Substitutions in a nanobody against SNF11

The target is transcription regulatory protein SNF11 from Saccharomycetaceae, possibly a single domain of it.

Target sequence: MEIGDSYQSQEGFGQGVPRAEDEQLQYKIQLLLHINSILLARVMQMAGGNGEGSVPEQLQPIASQYLKRVHANLQCISQINQGARSAKPLISDAPQLLVQQPAQDILAKLYLLMTRVFEIW

Starting nanobody, numbered sequentially rather than by an antibody scheme: QVQLQESGGGLVQAGGSLRLSCAASAAISSLDFVGWYRQAPGKERAAAAAATSDGRTFAADSVKGRFTISRDNAKNTVYLQMNSLKPEDTAVYYCAALRVSSYIKAYWGQGTQVTVSS

Modelled complex:
Amino acid sequence: MEIGDSYQSQEGFGQGVPRAEDEQLQYKIQLLLHINSILLARVMQMAGGNGEGSVPEQLQPIASQYLKRVHANLQCISQINQGARSAKPLISDAPQLLVQQPAQDILAKLYLLMTRVFEIW
Amino acid sequence: QVQLQESGGGLVQAGGSLRLSCAASAAISSLDFVGWYRQAPGKERAAAAAATSDGRTFAADSVKGRFTISRDNAKNTVYLQMNSLKPEDTAVYYCAALRVSSYIKAYWGQGTQVTVSS
Repeated sequence: MEIGDSYQSQEGFGQGVPRAEDEQLQYKIQLLLHINSILLARVMQMAGGNGEGSVPEQLQPIASQYLKRVHANLQCISQINQGARSAKPLISDAPQLLVQQPAQDILAKLYLLMTRVFEIW
Repeated sequence: QVQLQESGGGLVQAGGSLRLSCAASAAISSLDFVGWYRQAPGKERAAAAAATSDGRTFAADSVKGRFTISRDNAKNTVYLQMNSLKPEDTAVYYCAALRVSSYIKAYWGQGTQVTVSS
């Protein structure tokens, strides 16, 4: 494995992110976007599927935490796009899940993957 | 409250483009999240693209590079530009929003059908 790959910091006009590291950064961004799509879908599901709905009172703290995670991931993506190659999500621990088998849930698996990806790359 | 009305759906050939519109009855800058969700036959509703009130956007991995969410605050309208359409994009597309105050509330449009023929 080649660390500090011989990227060319001046490859593009006005560009900050070197081409040599695009693959890793794109994977990180895609992973965070995938997580966000699931988080938002679950909040919408908690609120109901038609017209207007409120997240039930007992679920409000969980929905609020999911939305904080969406924002945290977007901040991380913004930092990466501005050239902060070492940016990490502000909230990396697994979210509270409303399923019978939390360890089997895709969101839990994605958070484990996220932690690994942002630790290694 | 907040009424959302979609338009722009229809039948299009693979490789084609469509632009969906969502008119909102409240200022879209006051909605914490606005976005587009889609439900393909036999599948659960899934996010396609979304925007925050401060203008940050994202799209699901399956549509990245092809779908772009945008907004026109003066017209209280959210758009989804869909390019390079594929048959698997066939779905009912819903405009949706979240407002966060004392409670998290969701608002859904009625949906618009997009059918992509091969």

All structures here are computed, and the effect of each substitution is inferred from those predictions rather than measured.

1. Problem: Would the L98F variant, altered in CDR3, be predicted to engage the target better than the starting design? Solution: No, it is predicted to bind far worse. The binder's L98 rests against V43, M44 and L67 on the target's helices, whereas the phenylalanine variant has no reliable modelled pose. Both side chains are hydrophobic, so the likely difficulty is fitting a larger, rigid ring into a space that suits leucine. The starting design remains the baseline.

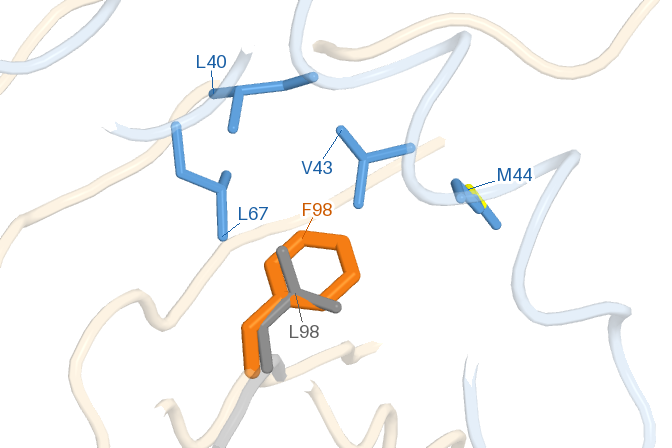
L98F is shown with target residues L40, V43, M44 and L67, with the old side chain gray, the new one orange and the target's residues blue. Throughout, dashed lines are the polar contacts of just the one model drawn; the text follows the consensus of the predictions, so the two can differ.

2. Problem: Can the K105S variant, also altered in CDR3, out-bind the baseline in the prediction? Solution: No, it falls far short. The binder's K105 forms a salt bridge with target E52 and lies against S54, both on a strand. Serine only grazes target G53 and S54, and the binder's W108 loses its hydrogen bond to the backbone of target G48. A short, neutral side chain probably cannot secure this stretch as lysine does. K105 stays.

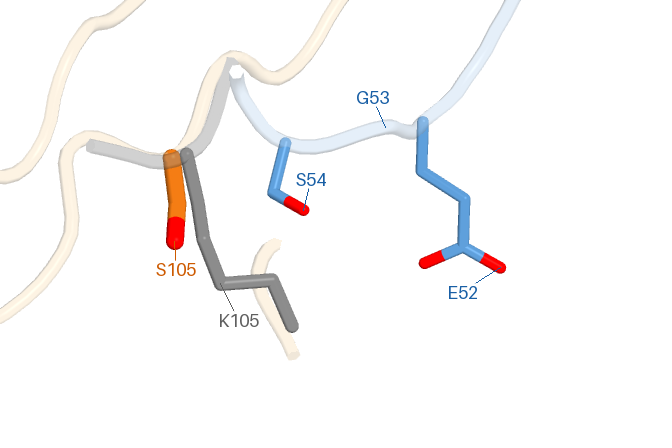
K105S is shown with target residues E52, G53 and S54.

3. Problem: Is the nanobody expected to bind the target better with L31F in CDR1? Solution: Yes, better. Neither leucine nor phenylalanine makes a lasting contact with the target here, so the contacts do not explain the gain. The ring might help settle the shape of CDR1, but that is conjecture. L31F is carried forward into the baseline.

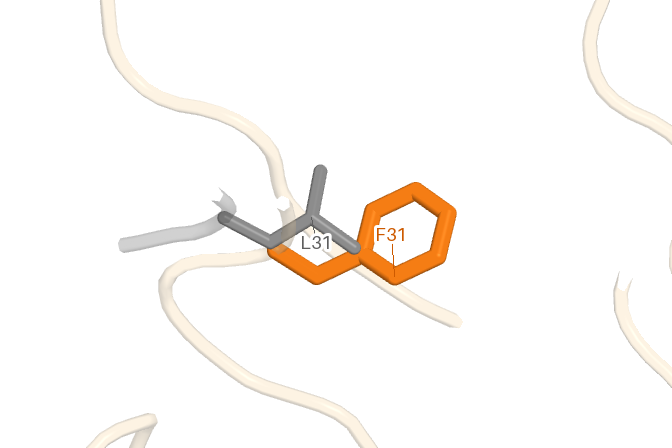
L31F is shown with no target residue close enough to be drawn.

4. Problem: True or false: R56F in CDR2 would cost the nanobody some of its predicted binding. Solution: True, and the loss is large. Arginine and phenylalanine both lean on target L74, so the contacts leave the difference unexplained. Arginine can lay its flexible carbon chain against a leucine while keeping its charged tip in water, a combination that may suit this site better than a wholly nonpolar ring. R56 stays.

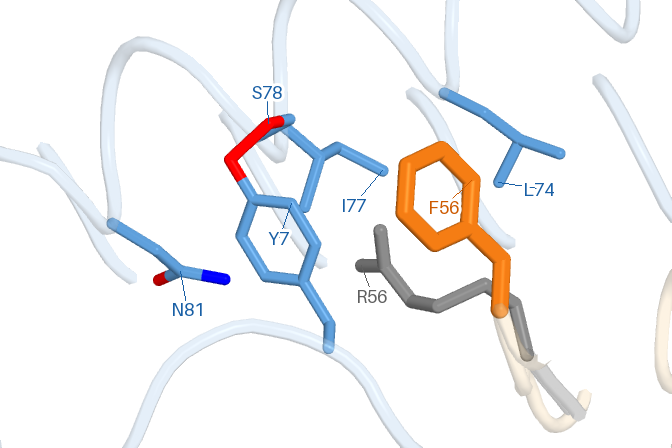
R56F is shown with target residues Y7, L74, I77, S78 and N81.

5. Problem: Is predicted binding lower or higher after F33Y in CDR1? Solution: Lower. The binder's F33 sits against a hydrophobic patch formed by target L40, L67 and V70, and tyrosine touches the same residues. The added hydroxyl gains no hydrogen bond to the target, so it plausibly brings extra bulk and a cost of shedding water with nothing in return. The baseline keeps F33.

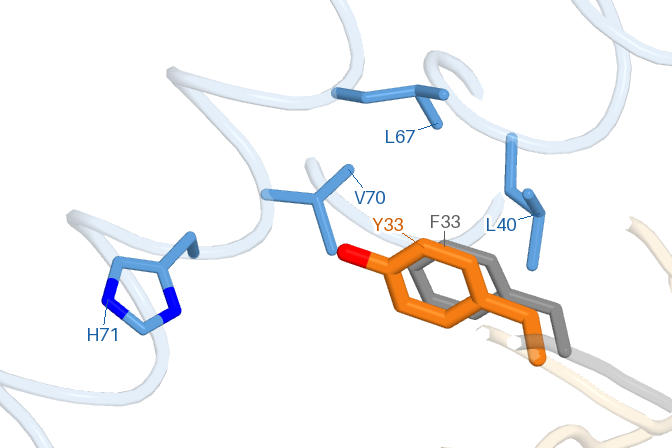
F33Y is shown with target residues L40, L67, V70 and H71.

6. Problem: Would the K105R variant be preferred over the baseline in predicted binding? Solution: No, the two are about even. Lysine's salt bridge to target E52 and its packing against E52 and S54 give way to a hydrogen bond from arginine to S54. Elsewhere, the binder's L98 picks up contact with target L67. The tie suggests that this particular salt bridge is replaceable when another long, polar side chain finds a partner on the strand. K105 is retained.

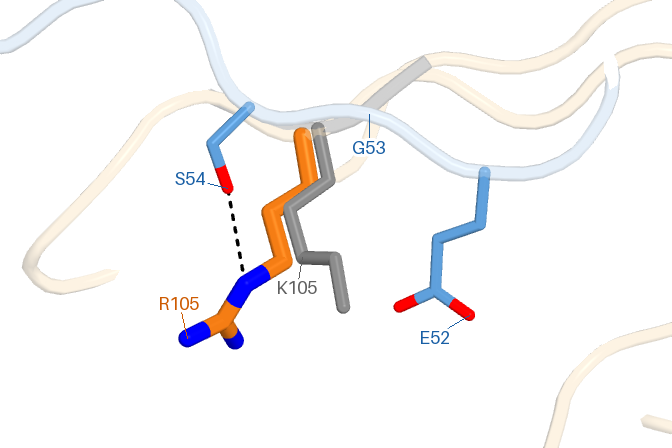
K105R is shown with target residues E52, G53 and S54.

7. Problem: Can the F33W variant be expected to out-bind the baseline? Solution: No, it falls short. Tryptophan keeps phenylalanine's contacts with target L40, L67 and V70 and extends to H71 and L74. The binder's L98 gains contact with target L67, while its framework residue K64 loses contact with target Q30. Touching more of the target need not mean fitting it better: taken with F33Y, this result suggests that the patch prefers a ring no larger than phenylalanine's. F33 stays.

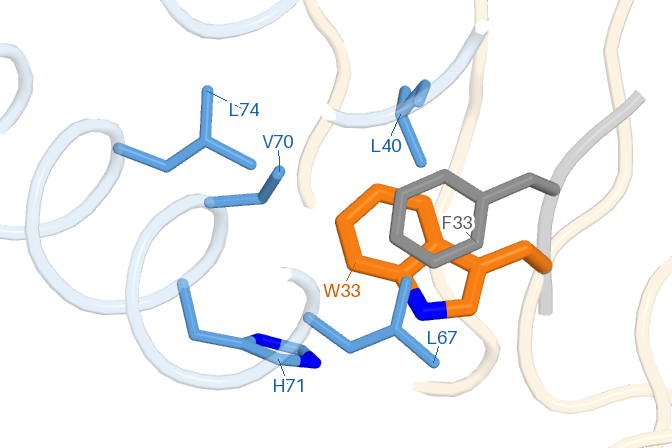
F33W is shown with target residues L40, L67, V70, H71 and L74.

8. Problem: Does the nanobody bind better in the model with K105L? Solution: No, far worse. Leucine still lies against target S54, but both the salt bridge and the packing with E52 disappear. Unlike arginine, it has no polar group with which to make a substitute bond. Together with the serine result, this suggests that position 105 needs both reach and polarity. The baseline is unchanged.

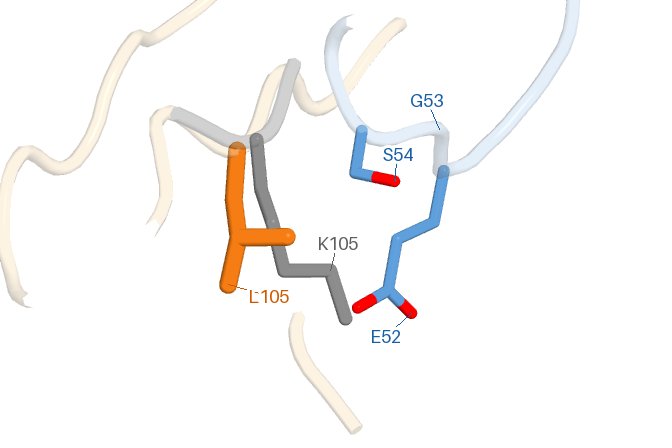
K105L is shown with target residues E52, G53 and S54.

9. Problem: True or false: L98W would weaken the nanobody's predicted binding. Solution: True, and severely. In the current baseline, the binder's L98 nestles against target V43 and M44. With tryptophan, the complex cannot be placed with confidence, so no new contacts can be described. As with phenylalanine, a broad aromatic side chain probably crowds the space between CDR3 and the target helix. L98 stays.

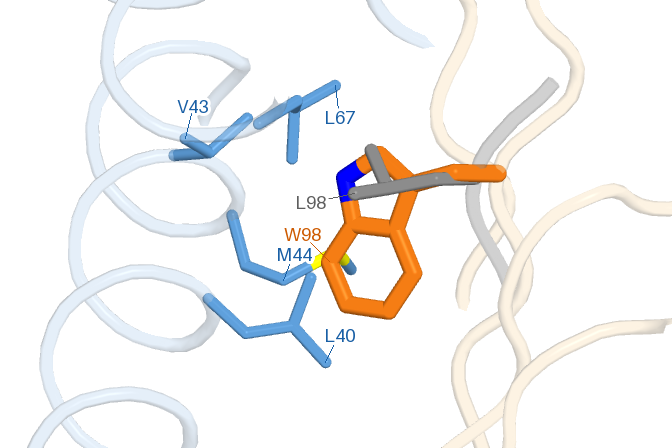
L98W, overlaid on the baseline's pose, is shown with target residues L40, V43, M44 and L67.

10. Problem: Is the computed binding lower or higher after A59Q in CDR2? Solution: Higher. Alanine only brushes target S37, whereas glutamine reaches far enough to hydrogen-bond with target Q30. The binder's D61 also gains a backbone hydrogen bond to target H34, and its L98 regains contact with target L67. An amide can both donate and accept hydrogen bonds, which probably suits this polar part of the helix. A59Q joins L31F in the baseline.

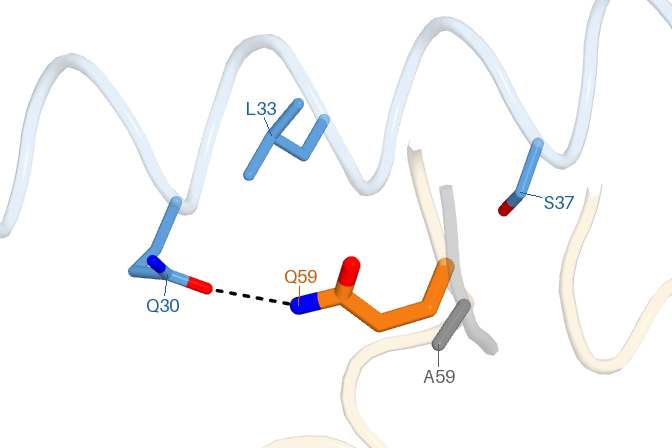
A59Q is shown with target residues Q30, L33 and S37.

11. Problem: Would the prediction favor the K105H variant over the baseline for engaging the target? Solution: No, neither comes out ahead. In place of lysine's salt bridge to target E52, histidine hydrogen-bonds to E52, S54 and the backbone of G53, and packs along that stretch. The binder's R45 loses contact with target G49. As with arginine, hydrogen bonding appears to make up for the missing salt bridge without improving on it. K105 is kept.

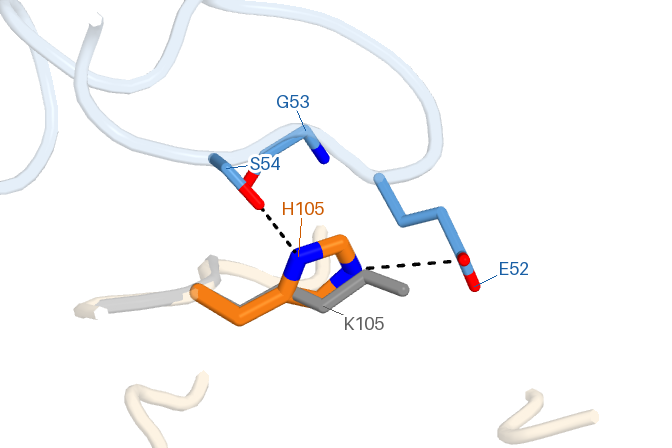
K105H is shown with target residues E52, G53 and S54.

12. Problem: Can the F58Y variant, altered in CDR2, out-bind the baseline in the model? Solution: No, it falls short by a wide margin. The binder's F58 is surrounded by target L33, N36, S37, L40, V70 and L74, and the tyrosine variant yields no trustworthy pose. Only a hydroxyl has been added, so this largely hydrophobic site presumably lacks either room or a polar partner at the tip of the ring. The baseline is unchanged.

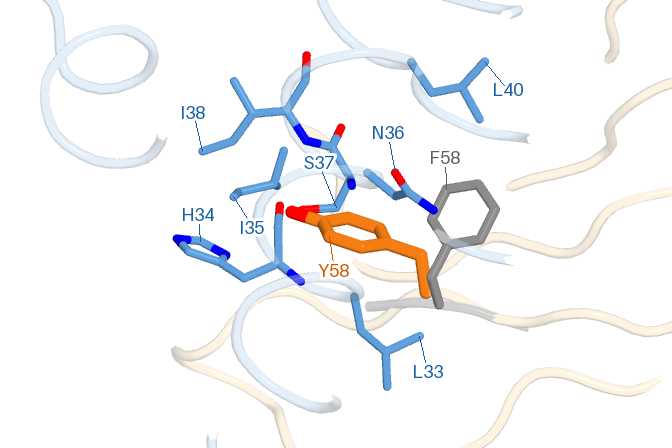
F58Y, overlaid on the baseline's pose, is shown with target residues L33, H34, I35, N36, S37, I38 and L40.

13. Problem: Is the nanobody predicted to bind better with T52A in CDR2? Solution: No, about the same. Threonine and alanine each make only glancing contact with target L74. The binder's R56 gains a hydrogen bond to target S78, while its R45 loses contact with target G49. Threonine's hydroxyl and methyl groups therefore seem to contribute little at the interface. The substitution is not carried forward.

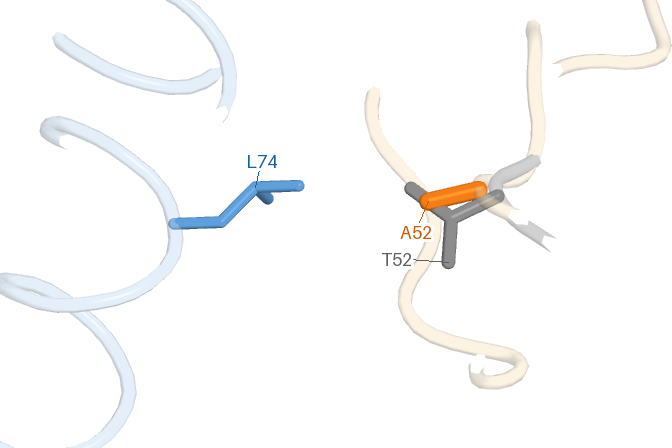
T52A is shown with target residue L74.

14. Problem: True or false: Q59M would give up some of the nanobody's expected binding. Solution: True, predicted binding drops. Glutamine's hydrogen bond to target Q30 is lost, and methionine merely skims target L33. The binder's D61 also loses its backbone hydrogen bond to target H34, and its K105 no longer packs against target E52. Methionine is about as long as glutamine, which suggests that the benefit over alanine comes from the amide rather than from length alone. Q59 stays.

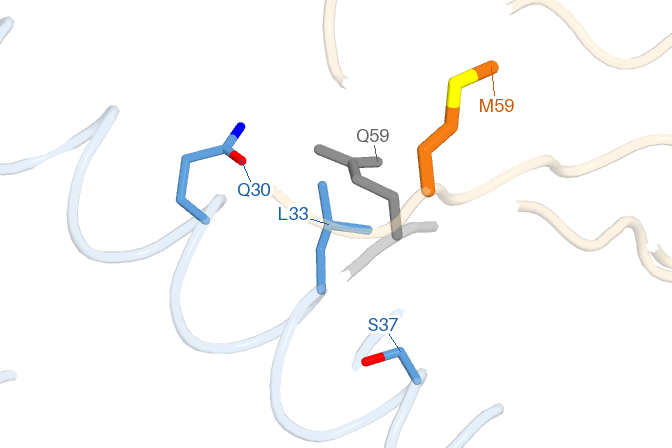
Q59M is shown with target residues Q30, L33 and S37.

15. Problem: Is predicted binding lower or higher after V100H in CDR3? Solution: Much lower. Valine is only just in touch with target L67, while histidine presses against S64 and L67. The binder's K64 gains a hydrogen bond to target Q30, but its R45 and A47 lose contact with target G49 and S37 respectively, and its D61 loses the backbone hydrogen bond to target H34. These scattered changes suggest that the larger ring nudges the whole nanobody out of its preferred position. V100 stays.

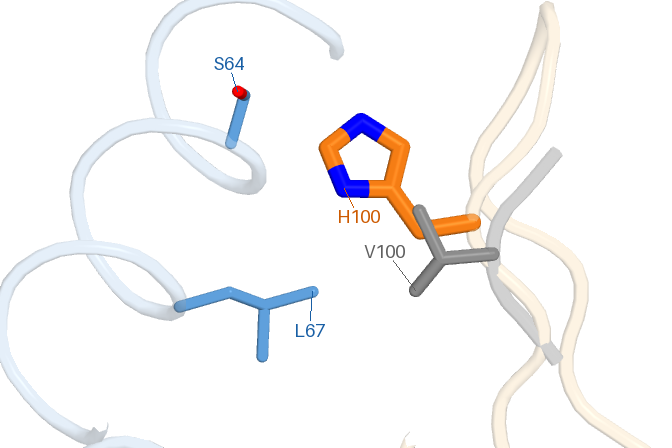
V100H is shown with target residues S64 and L67.

16. Problem: Would the L98R variant be expected to engage the target better than the baseline? Solution: No, the baseline is predicted to bind far better. Leucine contacts target V43, M44 and L67, whereas arginine leaves the model without a dependable pose. It would bring a long, charged side chain into nonpolar surroundings. With phenylalanine and tryptophan also faring badly, the site appears to favor a compact aliphatic residue. L98 is retained.

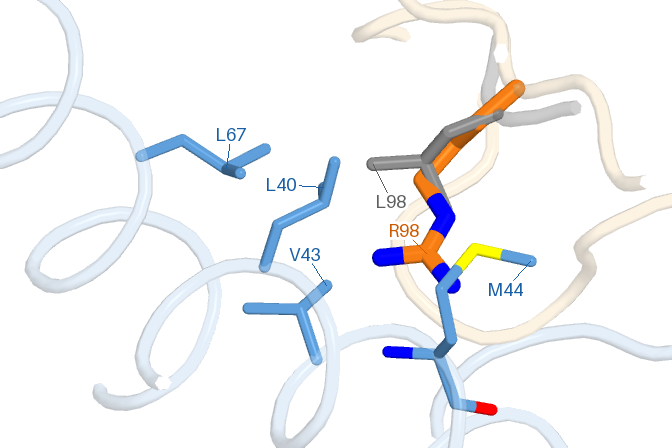
L98R, overlaid on the baseline's pose, is shown with target residues L40, V43, M44 and L67.

17. Problem: Can the R56Q variant out-bind the baseline, as computed? Solution: No, it is predicted to be weaker. Arginine packs against target L74, but the shorter glutamine only grazes L74 and S78. The binder's F58 loses contact with target S37, and its D61 loses both packing and a backbone hydrogen bond with target H34. Since phenylalanine touches L74 and still does badly, arginine's advantage probably lies in combining reach with a charged tip. R56 stays.

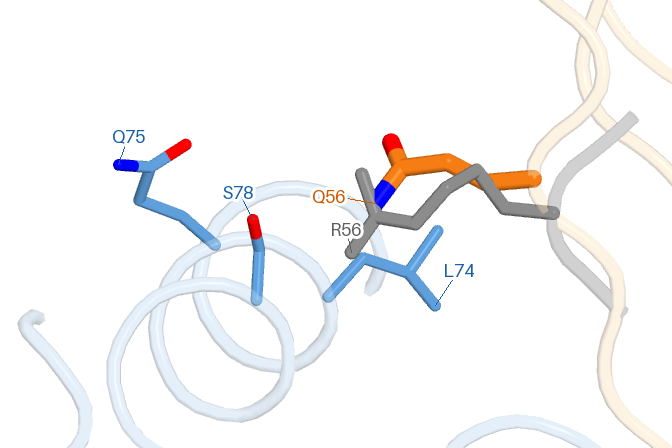
R56Q is shown with target residues L74, Q75 and S78.

18. Problem: Does the nanobody bind better in the prediction with F58I? Solution: Yes, better. Isoleucine keeps phenylalanine's contacts with target N36, S37 and L74 but gives up L33, L40 and V70. Next door, the binder's Q59 gains a hydrogen bond between its own backbone and that of target H34. A smaller hydrophobic side chain may let CDR2 settle closer to the helix, which would also fit the poor result with the larger tyrosine. F58I is carried forward.

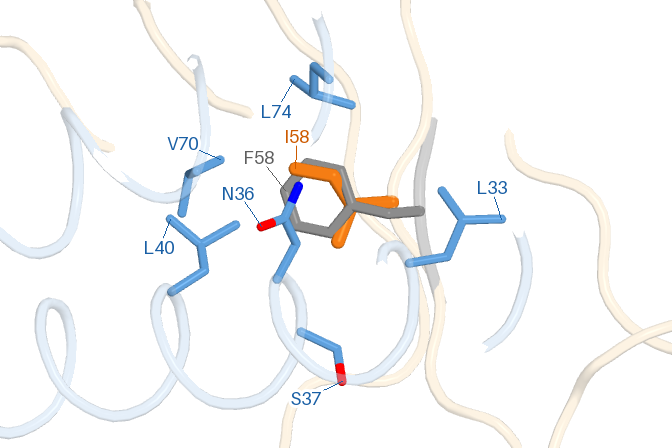
F58I is shown with target residues L33, N36, S37, L40, V70 and L74.

The best design overall combines L31F, F58I and A59Q. It is predicted to bind far better than the starting nanobody, and its interface is modelled with confidence.

Final sequence: QVQLQESGGGLVQAGGSLRLSCAASAAISSFDFVGWYRQAPGKERAAAAAATSDGRTIQADSVKGRFTISRDNAKNTVYLQMNSLKPEDTAVYYCAALRVSSYIKAYWGQGTQVTVSS

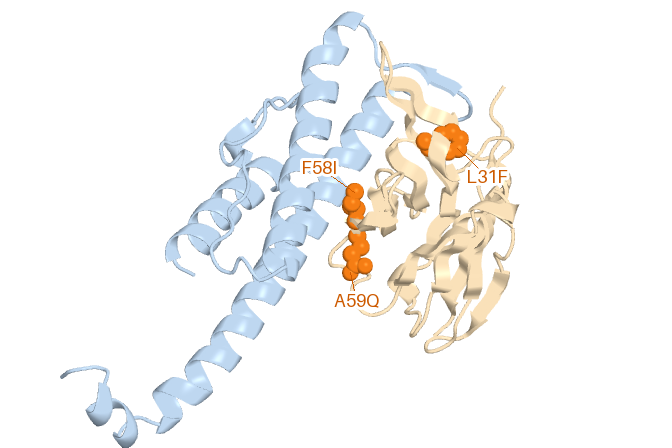
The whole final complex is shown with the target pale blue, the binder pale orange and the side chains that differ from the start as orange spheres.

On the target's hydrophobic helical face, the predictions favor nonpolar side chains of closely matched size. These are phenylalanine at binder position 33 against target L40, L67, V70 and H71, leucine at 98 against target V43 and M44, and isoleucine at 58 against target N36, S37 and L74. They disfavor added bulk or hydroxyl groups at 33 and 58, aromatic rings or arginine at 98, and histidine in place of valine at 100.

Around that face, the predictions favor polar side chains with reach. Binder position 56 does best with arginine beside target L74, and 59 with glutamine, although in the final model Q59 packs on target L33 and bonds to H34 through the backbone instead of bonding to Q30. Position 105 accepts lysine, arginine or histidine near target E52 and S54, but not serine or leucine. Phenylalanine is favored over leucine at binder position 31 for reasons the contacts do not reveal, while threonine and alanine serve about equally at 52.

The modelled interface also rests on binder residues that are never varied here. I104, A106 and W108 make backbone hydrogen bonds with target V55, G53 and G51, and the framework's Y37 packs against target A41 and M44. Overall, the predictions favor keeping this pairing along the target's strand and loop, with a snug hydrophobic fit on the helices and polar bonds at their edges.